User: The target is an OsmC-like protein from Streptomyces: MIEVTHVANRAFALFVRDHELTVDQPVEEGGDNDGPTPLELFVSALASCAASDATRFLRLLDQPYEHLRVKADFTLADGPAPRITGIRLRVLPPTPLTAVLEQSLRAVVGRCAVHNSLCAPPGITVEIG
The starting design is an 82-residue minibinder: SVDERAARIIDEFAREEGGRLTERQRASVREIRAAMDRVLGARGEGERKARLREAQALMFNRSRDPALREMIRRTLLVYTSN

The predicted pose of the binder on its target:
Amino acid sequence: MIEVTHVANRAFALFVRDHELTVDQPVEEGGDNDGPTPLELFVSALASCAASDATRFLRLLDQPYEHLRVKADFTLADGPAPRITGIRLRVLPPTPLTAVLEQSLRAVVGRCAVHNSLCAPPGITVEIG
Amino acid sequence: SVDERAARIIDEFAREEGGRLTERQRASVREIRAAMDRVLGARGEGERKARLREAQALMFNRSRDPALREMIRRTLLVYTSN
């Protein structure tokens, strides 16, 4: 169960199991900058899923994996309907990989659970009350 | 070929360890082996690479099972030595 509750202004508290996160907006958008935006969290889920799978893959193959980083950026549609049009992930292993190992890693990351869910989107049902 | 070496590692594991596996684990081994058959049957380097990516992702997913992990590690490592 995920629960999202309004706190103040544009900020919301997210409850995910025993964890609490804050979601907000930047000051330029009328928020208080107390947390990432919903779109930033969306991209962060993909990036962290990629990082988790990348780390596990390198560990499985006895490659250095500590301090692996993933950088992500995204683009939004021009116009009135906001949506993400592109996401770029950059997986940064702690040490250089051979070309062959890099290709294997790309295959693994490109099929992580969040990535798969974007490529074959789930149905969404909305209920009020 | 490297693909044939990968397939042999899977076959040897199935022969040597298959009796100790659950039916679900044996099904996973067959699934992995079938993915390598698709790689071996590719009709060009482009198709081969696409099928290999799928096979490697499948293997990686199944490596969560400790009983399969070492076989999968050995199989994936075949590709890192080239």
Where do they meet?

Model: Binder helix 3 lies against target Asp53, Arg56, Phe57, Ser104, Ala107, Val108 and Arg111, while helix 4 covers target Leu60, Leu61, Asp62 and Leu101. Nothing here is measured; all structures and outcomes are predicted.

User: With the starting binder as the reference, is the p.Phe60Ala, p.Arg69His design worse at binding?

Model: Yes, it is predicted to be worse. Binder Phe60 nestles among target Asp53, Arg56, Phe57 and Val108, and binder Arg69 rests on target Leu60. The new contacts are uncertain, but alanine probably leaves the ring's space empty.

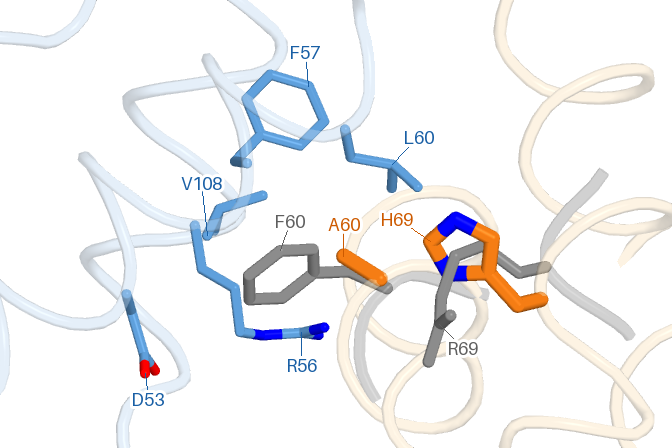
Mutations p.Phe60Ala and p.Arg69His, with old side chains gray, new ones orange, and target Asp53, Arg56, Phe57, Leu60 and Val108 blue. Each close-up shows one of several predicted models, with close polar atoms joined by dashes; only those that persist from model to model count as bonds in the text.

User: Does p.Phe60His with p.Arg64Leu make a stronger binder?

Model: No, a weaker one is expected. Binder Arg64 forms a salt bridge with target Asp53, which leucine cannot do, and histidine is more polar than phenylalanine. Either could matter, as no reliable structure emerges.

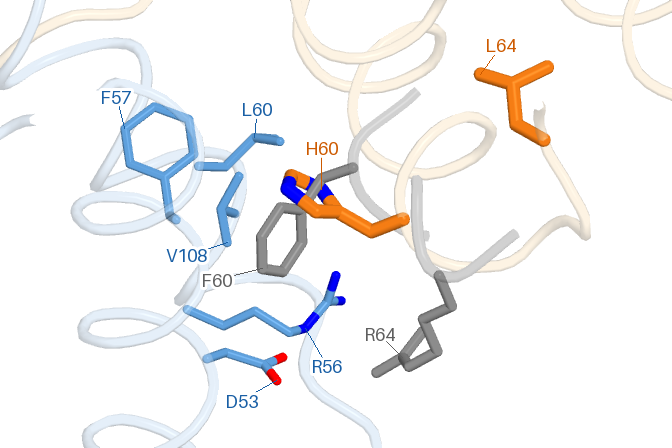
Mutations p.Phe60His and p.Arg64Leu overlaid on the reference, near target Asp53, Arg56 and Phe57.

User: Would p.Arg53Lys with p.Leu77Ile hurt how the binder sticks?

Model: No, no real effect is predicted. Binder Arg53 touches target Ala107, and binder Leu77 meets target Leu61. The replacements are not confidently placed, but preserve charge and hydrophobicity, respectively.

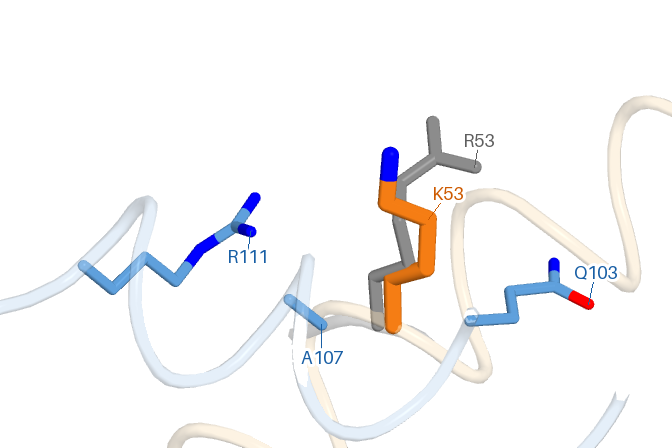
Mutation p.Arg53Lys beside target Gln103, Ala107 and Arg111.

User: Does the p.Arg53Met, p.Arg73Pro design lose affinity?

Model: Yes, predicted affinity falls. Binder Arg73 lies on target Leu60 and pairs with target Asp62. Proline removes that charge and may distort helix 4, though the new geometry and methionine's share are unknown.

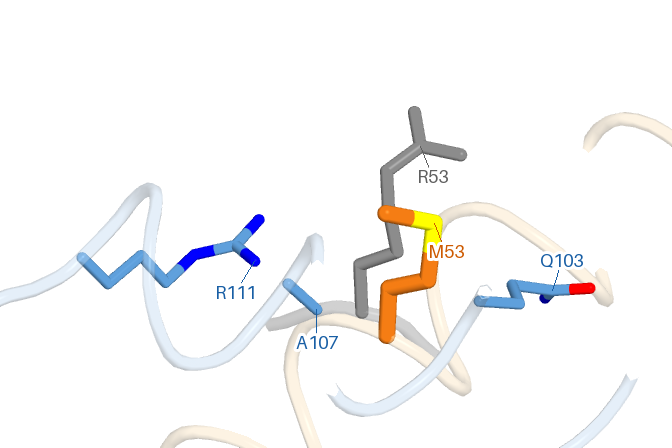
Mutation p.Arg53Met beside target Gln103, Ala107 and Arg111.

User: Is binding worse with p.Ile72Met and p.Asn82Trp?

Model: No, computed binding is comparable. Neither binder Ile72 in helix 4 nor the terminal Asn82 steadily touches the target, which may explain the tolerance. Where their replacements sit is unclear.

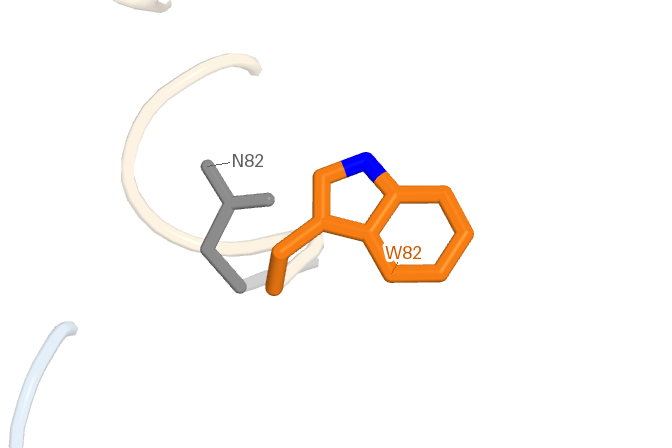
Mutation p.Asn82Trp, with no target residue close enough to draw.

User: Is the p.Arg53Val, p.Arg64Tyr design a stronger binder?

Model: No, it is modelled as equivalent. Valine keeps the contact with target Ala107. Tyrosine gives up the salt bridge to target Asp53 but replaces a like-charge encounter with target Arg56 by a hydrogen bond, plausibly an even trade.

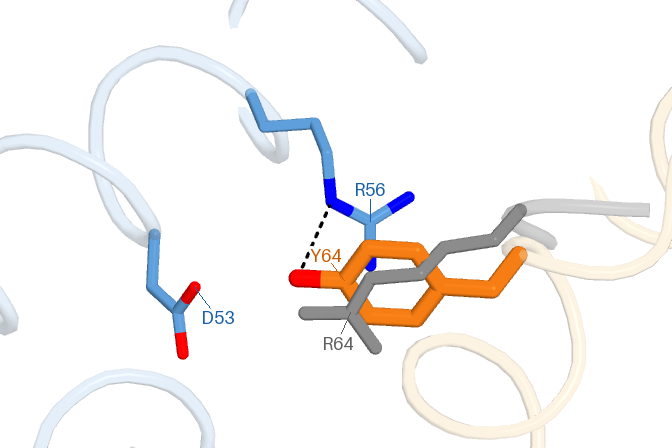
Mutation p.Arg64Tyr beside target Asp53 and Arg56.

User: Would p.Ala50Asp with p.Arg64Gln hurt binding?

Model: No, little change is expected. Binder Ala50 has no stable target partner. The arrangement is uncertain, but glutamine would shed both attraction to target Asp53 and repulsion from target Arg56, which may cancel.

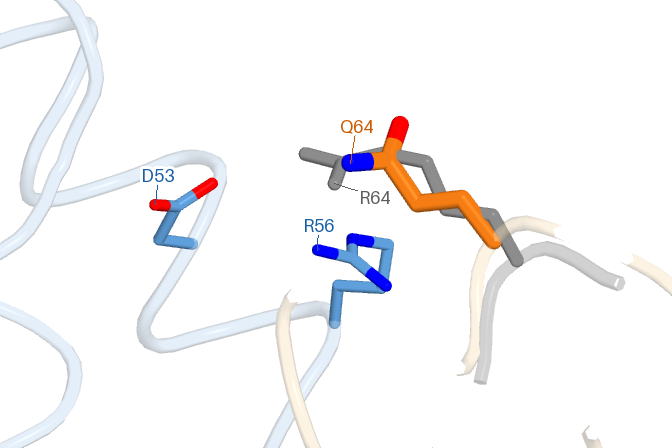
Mutation p.Arg64Gln beside target Asp53 and Arg56.

User: Do p.Gln56Trp and p.Arg64Leu cost affinity?

Model: Yes, a loss is predicted. Binder Gln56 hydrogen-bonds to target Ser104, where tryptophan may be too bulky. Leucine at binder position 64 could also contribute, and no dependable structure settles it.

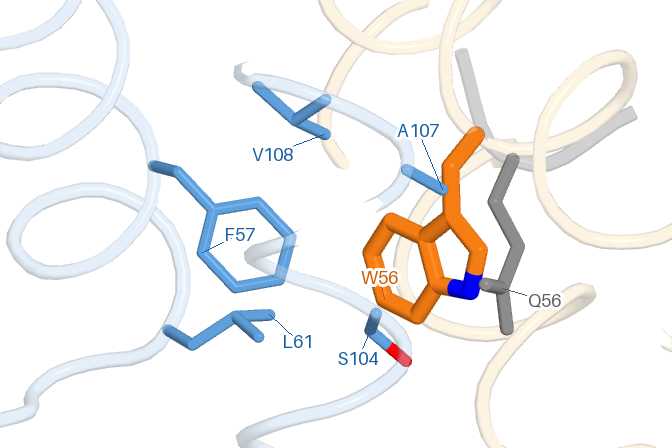
Mutation p.Gln56Trp overlaid on the reference, near target Phe57, Ser104 and Val108.

User: Is the p.Arg73Met, p.Thr80Leu design worse at binding?

Model: Yes, it is computed to be worse. Methionine cannot keep the salt bridge to target Asp62, and leucine may crowd target Leu101, which binder Thr80 touches. Both ideas rest on the old contacts alone.

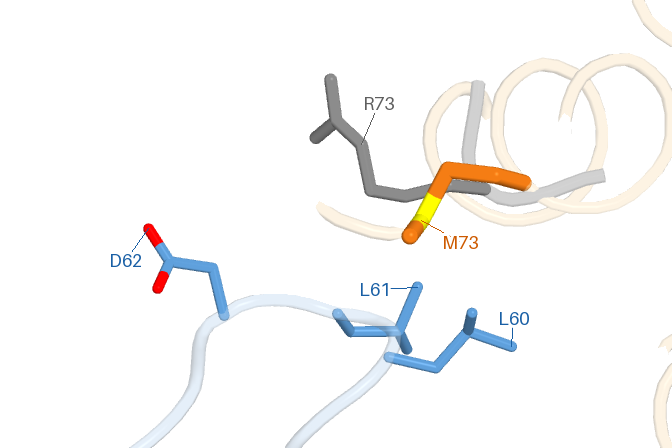
Mutation p.Arg73Met beside target Leu60, Leu61 and Asp62.

User: Does p.Arg73Glu with p.Leu76Val strengthen binding?

Model: No, predicted binding is weaker. Glutamate may repel target Asp62, while valine may fall short of target Leu61, the partner of binder Leu76. Neither can be placed with confidence.

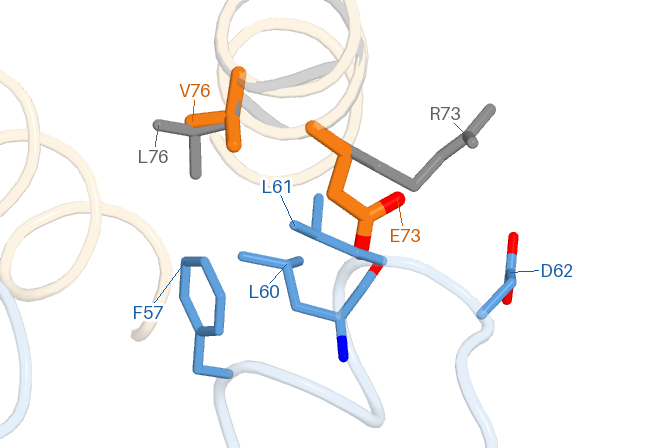
Mutations p.Arg73Glu and p.Leu76Val overlaid on the reference, near target Leu60, Leu61 and Asp62.

User: Would p.Gln56Ala with p.Phe60Val hurt the binder's grip?

Model: Yes, they are predicted to hurt. Alanine's side chain cannot hydrogen-bond to target Ser104, and valine probably covers target Phe57 and Val108 less well than the ring. The resulting contacts are unresolved.

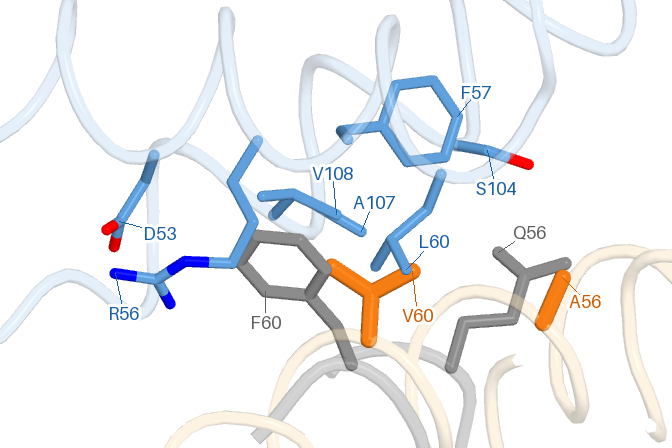
Mutations p.Phe60Val and p.Gln56Ala near target Arg56, Phe57, Ser104 and Val108.

User: Does the p.Ser63Gln, p.Leu76Met design lose affinity?

Model: Yes, computed affinity drops, so the start remains the reference. Binder Ser63 hydrogen-bonds to target Arg56, and binder Leu76 sits against target Leu61. Longer side chains may fit these spots poorly, though their placement is unreliable.

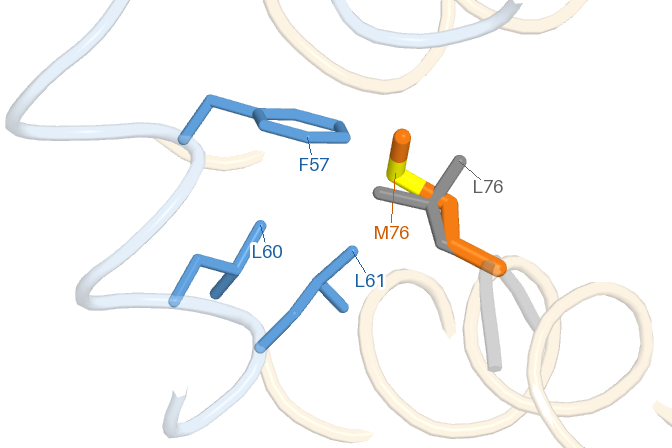
Mutation p.Leu76Met beside target Phe57, Leu60 and Leu61.

User: Is the p.Arg53Asp, p.Arg69Glu design worse at binding?

Model: No, it is predicted to be far better, and becomes the reference. Binder positions 53 and 69 still touch target Ala107 and Leu60, respectively, so contacts alone do not explain it. Swapping two positive charges for negative ones plausibly suits a site bearing target Arg56, Arg59 and Arg111. That fits the absence of a gain in the designs with lysine, methionine or valine at binder position 53, but neither mutation is tested alone.

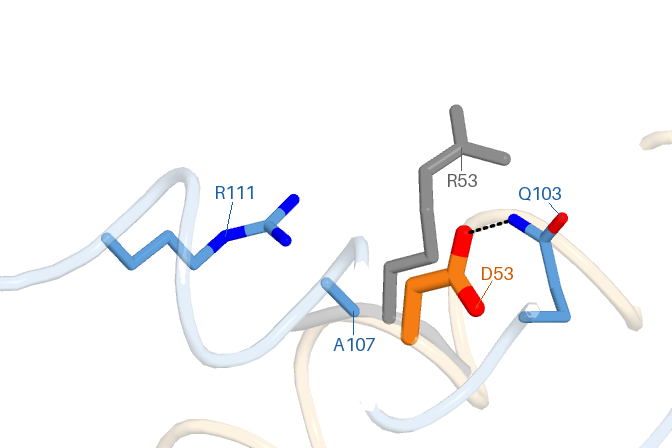
Mutation p.Arg53Asp beside target Gln103, Ala107 and Arg111.

User: Does adding p.Gln56Val and p.Ala57Val give a stronger binder?

Model: Yes, modelled binding is stronger, and both join the reference. Binder Val56 loses the hydrogen bond to target Ser104 and only grazes that residue, Phe57 and Val108. Binder Val57 reaches target Ala107 and Val108 as well as alanine's partner, Arg111. The broader nonpolar contact may outweigh the lost bond, although the credit belongs to the pair.

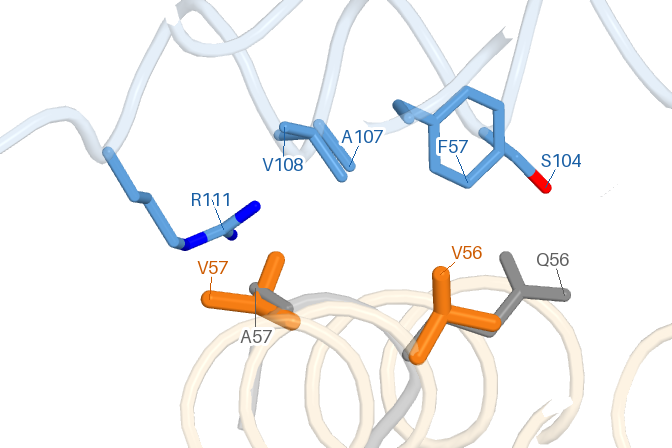
Mutations p.Ala57Val and p.Gln56Val near target Phe57, Ser104, Ala107, Val108 and Arg111.

User: Would p.Ser63Arg with p.Leu77Pro hurt binding?

Model: Yes, they are predicted to hurt badly, and neither is kept. Arginine replaces serine's hydrogen bond to target Arg56 with a nearby like charge. Proline still meets target Leu61 but probably strains helix 4. Binder Phe60 loses its backbone hydrogen bond with target Arg56, and binder Arg64 lets go of target Asp53 and Arg56. New contacts from binder Lys49 to target Gln103 and binder Val56 to target Phe57 apparently cannot compensate.

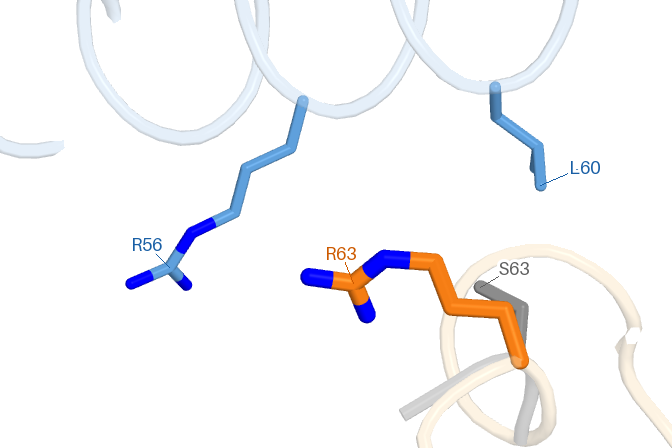
Mutation p.Ser63Arg beside target Arg56 and Leu60.

User: Does the p.Glu54Asp, p.Tyr79Leu design lose affinity?

Model: No, it gains predicted affinity and becomes the reference. Binder Glu54 has no lasting target contact, whereas the shorter Asp54 forms a salt bridge with target Arg111. Binder position 79 merely brushes target Val100 before and after. Binder Lys49 and Thr80 also pick up target Gln103 and Val100, respectively. The bridge is a plausible cause, but its effect is not isolated.

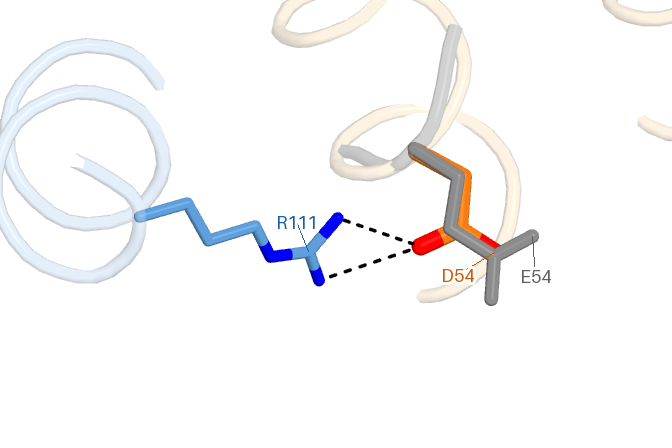
Mutation p.Glu54Asp beside target Arg111.

User: Is binding worse with p.Val57Asp and p.Glu69Asp?

Model: Yes, it is expected to be worse, so the reference stands. Binder Asp57 stays against target Arg111 but loses target Ala107 and Val108, and the shortened binder Asp69 hardly reaches target Leu60. Negative charge seems a poor substitute for that nonpolar contact.

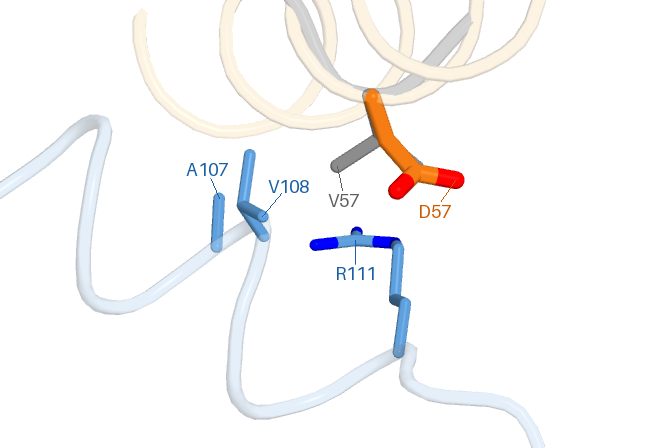
Mutation p.Val57Asp beside target Ala107, Val108 and Arg111.

User: Which design is best overall?

Model: The one carrying p.Arg53Asp, p.Glu54Asp, p.Gln56Val, p.Ala57Val, p.Arg69Glu and p.Tyr79Leu is predicted to bind far better than the start, with a confidently modelled interface. Its sequence is: SVDERAARIIDEFAREEGGRLTERQRASVREIRAAMDRVLGARGEGERKARLDDAVVLMFNRSRDPALEEMIRRTLLVLTSN

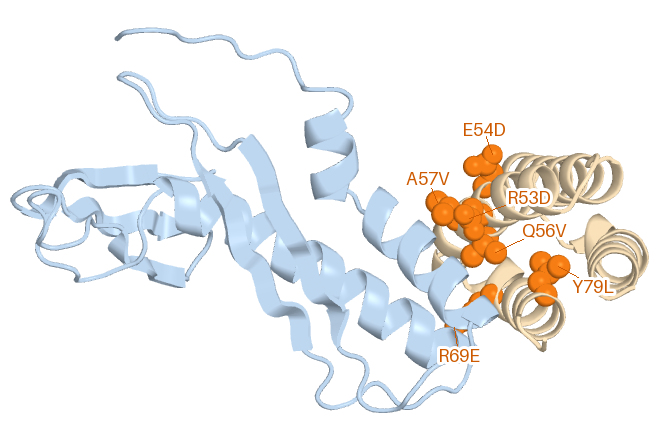
The final complex, with the target pale blue, the binder pale orange and side chains that differ from the start as orange spheres.

User: What does this target want from a binder?

Model: The predictions favor a hydrophobic center with acidic residues around it. On binder helix 3, that means aromatic Phe60 against target Phe57 and Val108, with compact valines at 56 and 57. Binder Asp53 hydrogen-bonds to target Gln103, binder Asp54 pairs with target Arg111, and small, polar binder Ser63 bonds to target Arg56. Binder position 64 appears more forgiving, accepting tyrosine or glutamine.

On helix 4, they favor binder Glu69 reaching target Leu60, binder Leu76 and Leu77 covering target Leu61, and binder Thr80 meeting target Val100 and Leu101. Binder Arg73, opposite target Asp62, is a positive charge worth keeping.

Because the mutations come in pairs, individual roles remain inferences. Still, the predictions argue against shrinking binder Phe60, enlarging Ser63, replacing Arg73, putting a charge at binder position 57 or introducing proline into helix 4.